The starting design is an antibody Fv modelled against a helix-turn-helix transcriptional regulator from Comamonadaceae. It rests on the target's helices mainly through its heavy-chain loops.

Target sequence: MERTFSTSEEPTPEERAASSFRMLEAACREAGHFITGDGRVTDEAVAGLLGIAKDTLANWRAEGKGPRHYRIGIKGGRVTYRLDDLARWIESTRDDGPC

Starting design: VH: EVQLVESGGGLVQPGRSLRLSCAASGFDLRWSILHWVRQAPGKGLEWVSGIDVLINFIGYADSVKGRFIISRDNAKNSLHLQMNSLRVEDTALYYCAKTSPPILRALSRDEDDDKHVWGQGTTVTVSS VL: QSVLTQPPSVSGAPGQRVTISCTGSSSSNIDIDYVHWYQQLPGTAPKLLIYDANKRASGVPDRFSGSKSGTSASLAITGLQAEDEADYYCQSRDSKNNVYVFGGGTRLTVL

A model of the two together, with the target as the first chain:
């Protein structure tokens, strides 16, 4: 496929996010993580995809960092993450992450 | 083919500096967990430093903290270790190593030999 | 020394079963789901055997297996063969101290 807006050999940020979304989707399917109809997964799935403990991910939420999350339920008990948000967060981390 | 090639080792006096380089080919460093691992003669493996890009991690073993600086150069697809204030006990074979993050380890395309890759190592000797 | 403790040595006769333990200390928080096992033959770089506690790397015979329980992981080798004589290391992340760590290593001798 030919690029129409770039003189660079490198993919655009949107192309990278779309590729990362497809990787996340495939990894969830291979690991047996349920994906809702609107593309959400549990905090357990996200922790597994990132290779961290659920408690580490919970600490990130409490510190106001990490991927965007959504709370569901009366007490805010269930946490979900959208795979498209996770893909964008991953690509931002790859760009801005430690060098 | 996925490859890591270390360079920059040598013989240096205590208190001096060396910079190790690791040229990576066949994979994207920004999708990787990257490590320096050393092995002193006749001893076991010791993790020295690492970068996990996806979780925004840089870490150092206590034995090198404050003296060694890990870095990566995305344009050159290379990993580096700046080793300052070298001591005799830093004498070792230094390996560059890569592991795929769980996302990639779960995919059938990122098969077996690509999940964990080691270089051949570069020797650092710190001696008066 | 290491927060991951392995026995310094194990031995077995050909055809027997041996196990190598890898136990996290109370001063650490080992990501036990992500323990990896490496085999190192003399004069060579380490070779991956088991990743993510219990998954075999490509080309590794099924007589090698990994398991986990609590803060411990274990490598089992059944049908022991002479070529299994090597040093074995476990490795994981210590999330309490924000480091990666290797076990001290285990020398396997085949009698």
């Amino acid at each position: 496929m030919e690029r129409t807006f770039s003189t660079s050999e490198e993919p655009t940020p949107e192309e990278r996010a779309a590729s990362s979304f497809r990787m996340l989707e495939a990894a969830c399917r291979e690991a047996g993580h349920f994906i809702t109809g609107d593309g959400r997964v549990t905090d357990e799935a996200v922790a597994g995809l990132l290779g961290i403990a659920k408690d580490t991910l919970a600490n990130w939420r409490a510190e106001g960092k990490g991927p965007r999350h959504y709370r569901i339920g009366i007490k805010g008990g269930r946490v979900t993450y959208r795979l498209d948000d996770l893909a964008r967060w991953i690509e931002s981390t790859r760009d801005d992450g430690p060098c | 083919e996925v490859q890591l090639v270390e360079s920059g080792g040598g013989l240096v006096q205590p208190g001096r500096s060396l910079r190790l380089s690791c040229a990576a080919s066949g994979f994207d460093l920004r999708w990787s967990i990257l490590h320096w691992v050393r092995q002193a003669p006749g001893k076991g493996l010791e993790w020295v430093s690492g970068i996990d890009v996806l979780i925004n991690f840089i870490g150092y073993a206590d034995s090198v903290k404050g003296r060694f600086i890990i870095s990566r150069d995305n344009a050159k697809n290379s990993l580096h270790l700046q080793m300052n204030s070298l001591r005799v006990e830093d004498t070792a074979l230094y390996y560059c190593a890569k592991t795929s993050p769980p996302i990639l380890r779960a995919l059938s395309r990122d098969e077996d030999d690509d999940k964990h890759v080691w270089g051949q190592g570069t020797t650092v000797t710190v001696s008066s | 020394q290491s927060v991951l403790t392995q026995p310094p040595s194990v031995s077995g006769a050909p055809g027997q079963r041996v196990t190598i333990s890898c136990t996290g200390s109370s001063s650490s928080n080992i990501d036990i789901d992500y323990v990896h096992w490496y085999q190192q033959l003399p004069g060579t770089a380490p070779k991956l055997l088991i990743y993510d506690a219990n998954k075999r790397a490509s080309g590794v015979p099924d007589r090698f297996s990994g398991s986990k329980s609590g803060t411990s992981a274990s490598l089992a080798i059944t049908g022991l063969q002479a070529e299994d004589e090597a040093d074995y290391y476990c490795q994981s992340r210590d999330s309490k101290n924000n480091v990666y760590v290797f076990g001290g290593g285990t020398r396997l001798t085949v009698l």

Numbering runs sequentially along each chain. In heavy-chain CDR-H1, Asp28, Arg30 and Trp31 gather around target Arg94. Heavy-chain Ile55 in CDR-H2 meets target Leu50, Ile52 and Trp60, while CDR-H3 covers a largely hydrophobic patch around target Met23, Ala27 and Leu49. Light-chain Tyr34 lies against target Gly51.

All structures and binding effects here come from computation, not experiment. Each design is built from and compared with the best so far, called the reference.

## What does heavy-chain W31D do?

It is predicted to impair binding. The tryptophan lies against target Met23, Ile90 and Arg94, whereas with aspartate the model cannot place the antibody reliably. A short, charged side chain is probably a poor substitute for that broad ring.

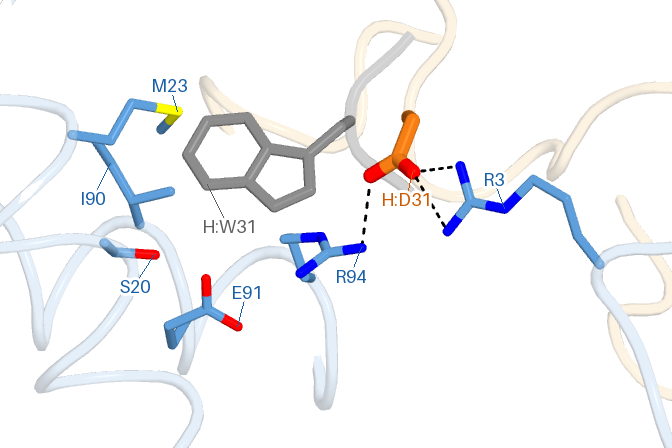
Heavy-chain W31D, with the old side chain gray, the new one orange and target residues, including Met23, Ile90 and Arg94, blue. Dashes in these pictures mark polar contacts in a single prediction; the discussion ignores those that don't recur across predictions.

## How does heavy-chain W31F fare?

Predicted binding is greatly reduced. No dependable pose emerges, so aromatic character alone seems insufficient beside target Met23, Ile90 and Arg94. Tryptophan's particular shape may matter, though the contacts do not explain why phenylalanine fares worse than aspartate.

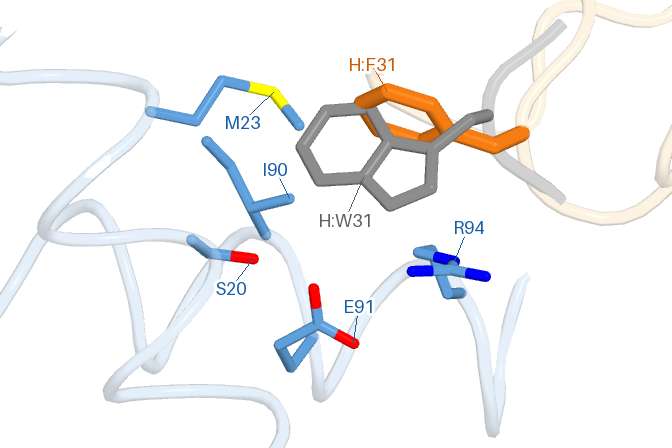
Heavy-chain W31F beside target Met23, Ile90 and Arg94.

## What follows from heavy-chain F57M?

This design is predicted to bind more weakly. The CDR-H2 phenylalanine only grazes target Pro98, while methionine reaches target Trp60. The pose shifts, and heavy-chain Ile55 trades target Ile52 for Trp89, a rearrangement that may cost more than it gains.

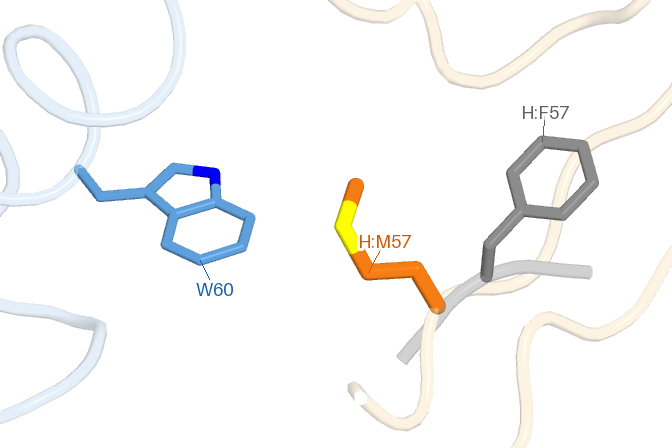
Heavy-chain F57M with target Trp60.

## What about heavy-chain R30Y?

The replacement is expected to hurt. Arginine sits near the like charges of target Arg16 and Arg94, yet makes a backbone hydrogen bond with the latter. Tyrosine removes that repulsion, stays against Arg94 and bonds to the backbone of target Ile90. However, the antibody moves and heavy-chain Trp31 loses target Arg94, perhaps outweighing the relief.

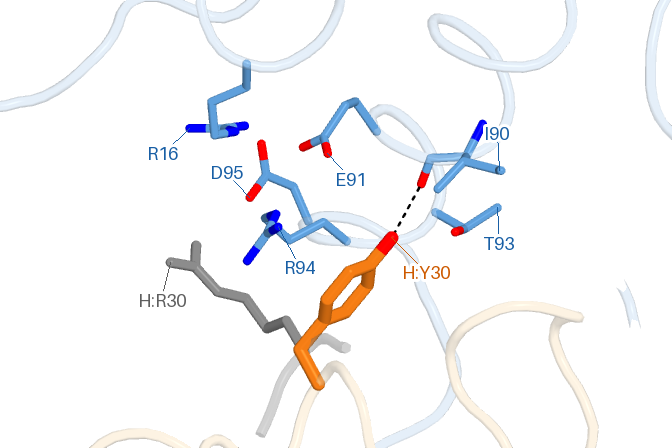
Heavy-chain R30Y among target Arg16, Ile90 and Arg94.

## What does heavy-chain I51K/I103F change?

Predicted binding is essentially unchanged, and the reference stays. Lysine gives up isoleucine's faint touch on target Pro98. In a shifted pose, phenylalanine keeps the CDR-H3 contacts with target Met23, Leu24 and Leu49, adding a backbone hydrogen bond to Leu49. The replacements could be individually neutral or could cancel out.

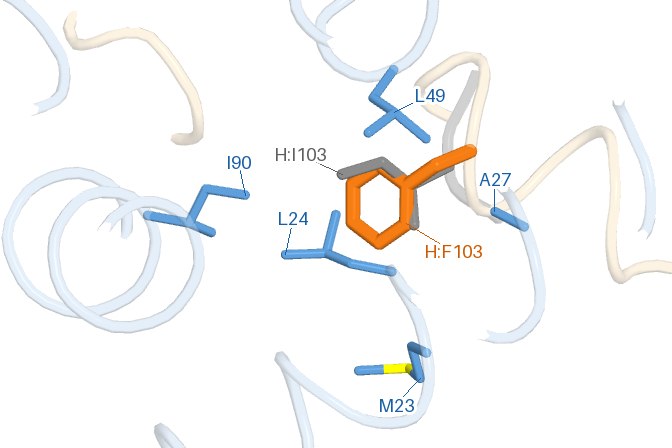
Heavy-chain I103F with target Met23, Leu24 and Leu49.

## How does heavy-chain I51R compare?

By the model, this design is less likely to bind. A glancing contact with target Pro98 becomes one with Cys99, and the pose shifts, bringing heavy-chain Asn56 against target Thr93. The arginine seems to add charge without finding a partner.

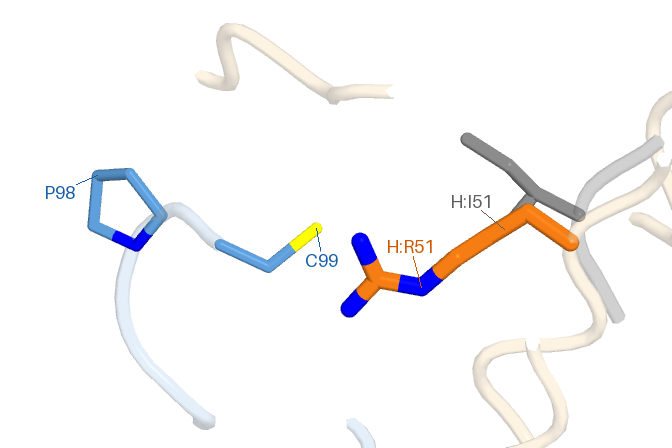
Heavy-chain I51R near target Pro98 and Cys99.

## What happens with heavy-chain F57L?

Predicted binding is reduced. Where phenylalanine brushes target Pro98, leucine settles against target Ile52, and heavy-chain Ile55 again exchanges that residue for Trp89. Both aliphatic replacements bring this exchange, suggesting that the ring better supports the loop's arrangement.

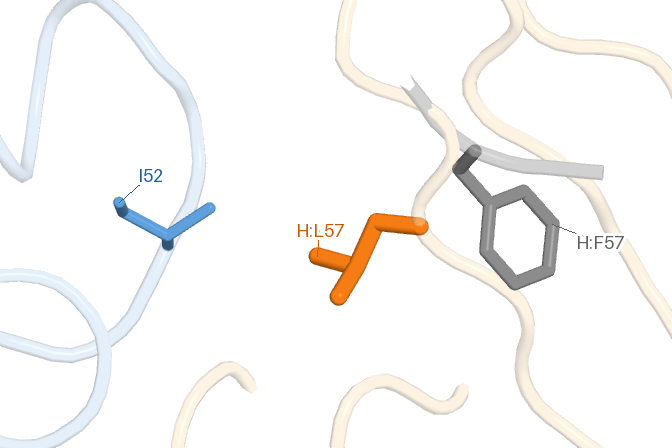
Heavy-chain F57L with target Ile52.

## What does heavy-chain L107I do?

It is predicted to improve binding and becomes the reference. Both side chains cover target Met23, Ala26 and Ala27, so isoleucine, branching nearer the backbone, may simply fit this helix better. Elsewhere, heavy-chain Arg72 gains a hydrogen bond to the backbone of target Gly97.

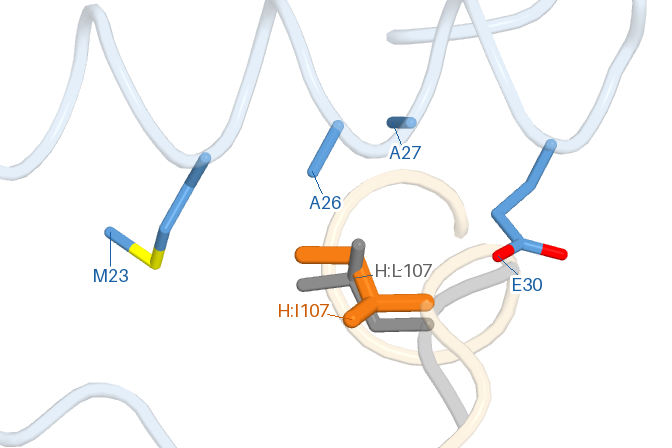
Heavy-chain L107I beside target Met23, Ala26 and Ala27.

## Where does heavy-chain I55F/S108V lead?

The pair is expected to hurt badly. In the reference, the isoleucine nestles against target Leu50, Ile52 and Trp60, and the serine hydrogen-bonds to target Glu30. The new design has no reliable pose. Crowding by the ring or loss of the hydroxyl could be responsible, but their effects cannot be separated.

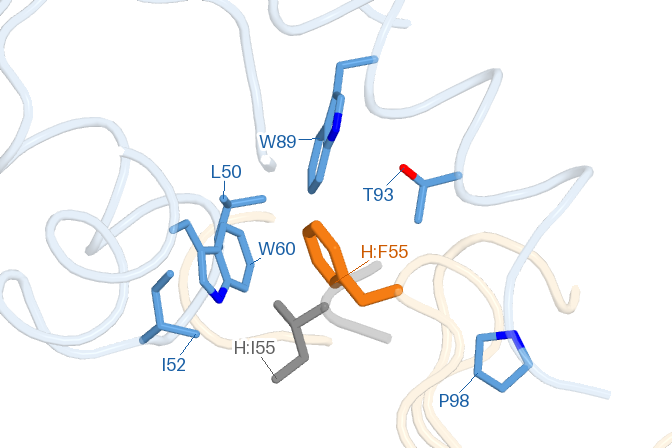
Heavy-chain I55F laid onto the earlier design's pose, with target Leu50, Ile52 and Trp60.

## How does heavy-chain P101L fare?

This design is predicted to bind far more weakly. Neither residue holds a steady contact with the target, although heavy-chain Leu54 moves from target Arg94 to Leu50 and Ile90. Proline restricts the backbone, so the damage may come indirectly, through the shape of CDR-H3.

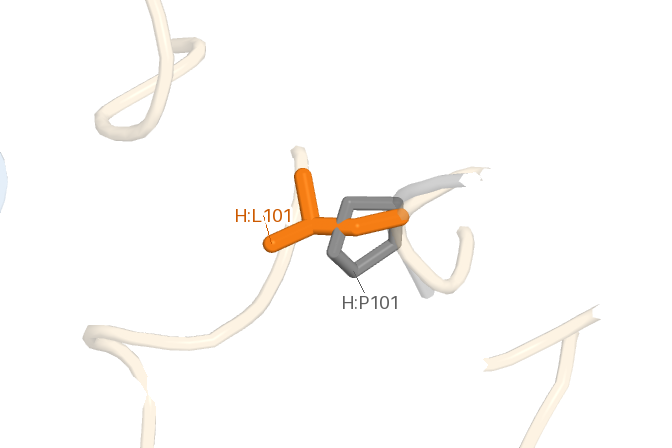
Heavy-chain P101L, with no target residue close enough to draw.

## What comes of heavy-chain K115Y?

Binding is predicted to weaken. This CDR-H3 position has no lasting target contact before or after. Heavy-chain Arg30 gains a backbone hydrogen bond with target Arg94, while heavy-chain Asn56 and Arg72 lose their holds on target Pro98 and Gly97, respectively. The effect appears indirect.

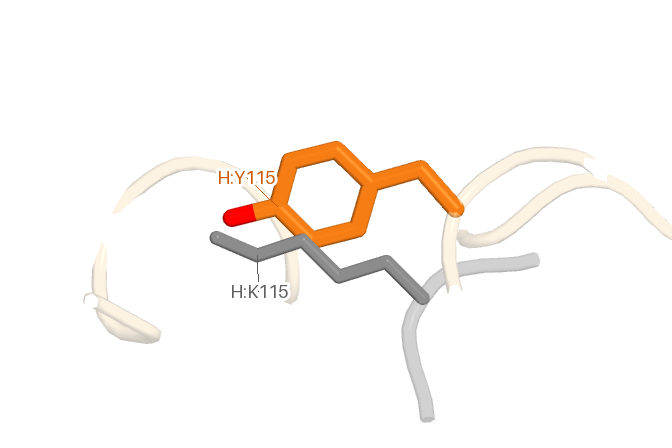
Heavy-chain K115Y, with no target residue within drawing range.

## What about heavy-chain N56V?

The model makes binding much less likely. The CDR-H2 asparagine rests on target Pro98, and with valine the antibody's placement becomes uncertain. Valine lacks the polar amide and tolerates fewer backbone shapes, either of which could unsettle this loop.

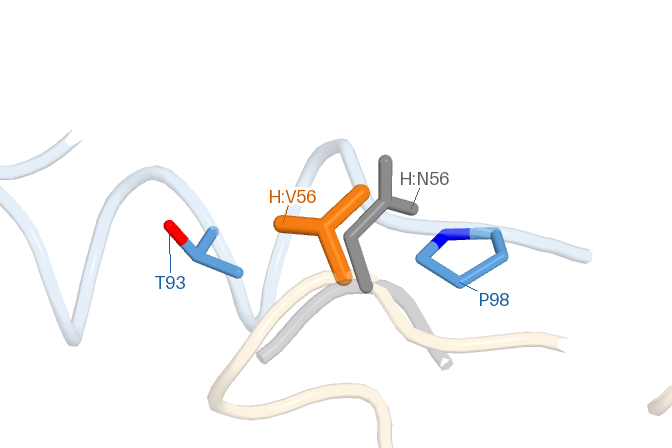
Heavy-chain N56V near target Thr93 and Pro98.

## What does heavy-chain W31R change?

It is predicted to impair binding. Arginine hydrogen-bonds to target Thr93 but abandons tryptophan's contacts with Met23 and Ile90, and puts a positive charge against target Arg94. The pose shifts, and heavy-chain Asp28 loses its salt bridge to Arg94. Acidic, basic and smaller aromatic replacements all seem unable to reproduce tryptophan's fit.

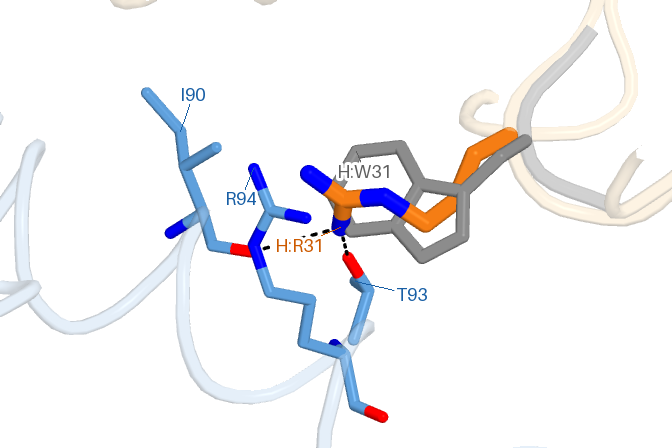
Heavy-chain W31R, with the old binder laid onto the new pose beside target Ile90, Thr93 and Arg94.

## What happens with heavy-chain A106L?

This design is predicted to bind more tightly and becomes the reference, retaining L107I. Alanine reaches only target Ala27, whereas leucine extends to Glu30 and Ala31 as well. The longer side chain probably buries more surface along the next turn of the helix.

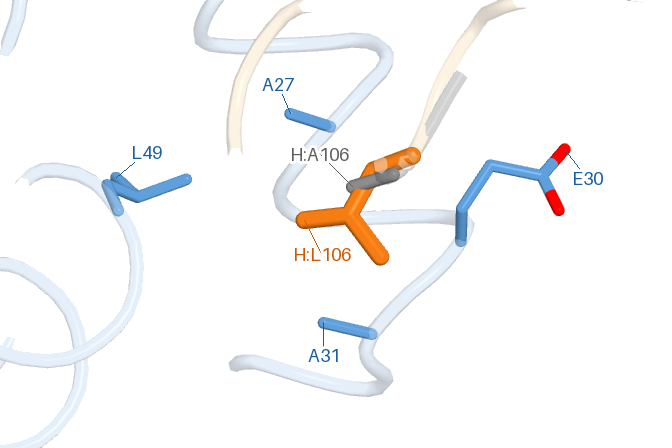
Heavy-chain A106L with target Ala27, Glu30 and Ala31.

## How does heavy-chain P101L fare on this reference?

Predicted binding is again sharply reduced. The proline has no stable target contact, yet replacing it leaves the model without a trustworthy pose. That is consistent with a role in shaping the loop.

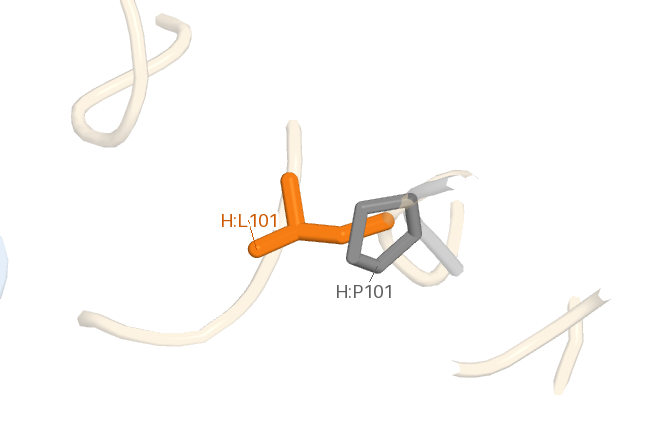
Heavy-chain P101L, with no target residue near enough to show.

## What follows from heavy-chain I103L?

The replacement is expected to hurt severely. Isoleucine fits against target Met23, Leu24 and Leu49, while leucine keeps only the Leu24 packing and adds a backbone hydrogen bond to Leu49. Target Glu30 gains a salt bridge with heavy-chain Arg109 but loses heavy-chain Leu106. The polar gains apparently cannot repay the lost packing.

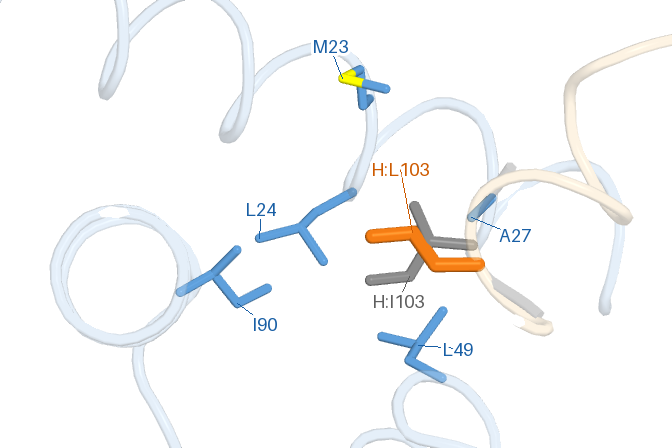
Heavy-chain I103L beside target Met23, Leu24 and Leu49.

## What does heavy-chain D52N/P101L do?

Predicted binding is improved, and both replacements are kept. Aspartate only skims target Pro98, whereas asparagine hydrogen-bonds to the backbone of target Leu50. Leucine, unlike proline, lightly touches target Leu49, Leu50 and Gly51. As the pose shifts, heavy-chain Arg30 bonds to target Ser20, heavy-chain Ile55 meets target Trp89 and Thr93, and heavy-chain Asp28 loses its salt bridge.

P101L alone is predicted to be very harmful on the same reference, so D52N makes the difference in that setting, perhaps because its amide can donate a hydrogen bond. D52N is untested alone, leaving the leucine's contribution unknown.

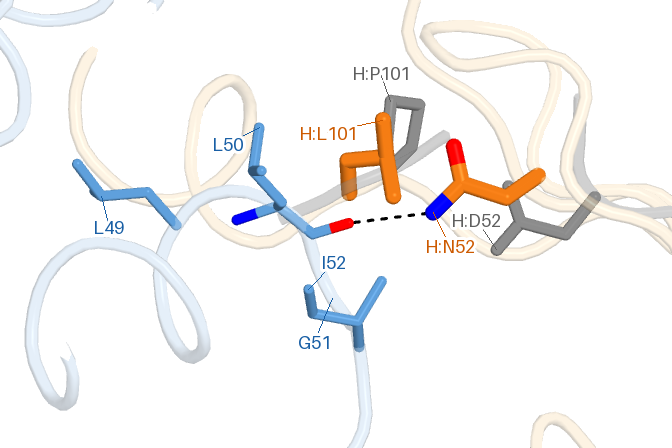
Heavy-chain D52N/P101L with target Leu49, Leu50, Gly51 and Ile52.

## What does this target want from a binder?

The best design overall carries heavy-chain D52N/P101L/A106L/L107I. It is predicted to bind far more tightly than the start, with a confidently modelled interface.

Final design: VH: EVQLVESGGGLVQPGRSLRLSCAASGFDLRWSILHWVRQAPGKGLEWVSGINVLINFIGYADSVKGRFIISRDNAKNSLHLQMNSLRVEDTALYYCAKTSLPILRLISRDEDDDKHVWGQGTTVTVSS VL: QSVLTQPPSVSGAPGQRVTISCTGSSSSNIDIDYVHWYQQLPGTAPKLLIYDANKRASGVPDRFSGSKSGTSASLAITGLQAEDEADYYCQSRDSKNNVYVFGGGTRLTVL

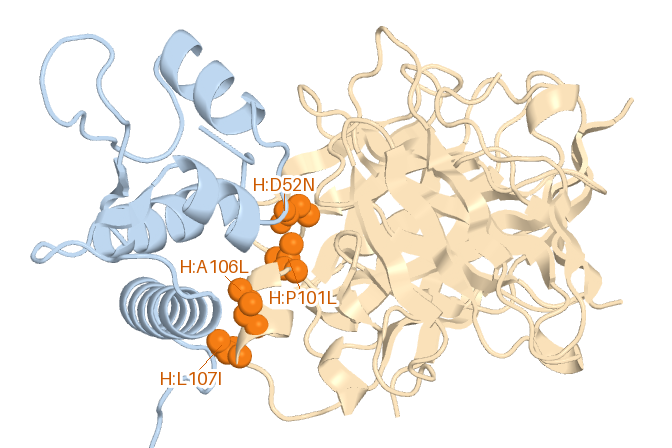
The whole final complex, with the target pale blue, the binder pale orange and side chains that differ from the start as orange spheres.

The predictions favor closely fitted hydrophobic side chains along the target helix from Met23 to Ala31. On the heavy chain, that means tryptophan at 31, leucine at 106 and isoleucine at 103 and 107. Shape appears crucial, since leucine and isoleucine are not interchangeable at 103 or 107, though phenylalanine at 103 is tolerated alongside I51K.

In heavy-chain CDR-H2, they favor Asn52 (paired with Leu101) and Asn56, which bond to the target backbone at Leu50 and Arg94, respectively. Heavy-chain Ile55 covers target Trp89 and Thr93, and heavy-chain Phe57 ends up against target Ile52, Thr56, Trp60 and Pro98. The unchanged light chain adds hydrogen bonds from its Arg93 to the backbone of target Gly51 and Ile52.

The predictions argue against replacing heavy-chain Trp31, Asn56 or Phe57, putting arginine at heavy-chain position 51 or tyrosine at 30 or 115, and introducing heavy-chain P101L without D52N.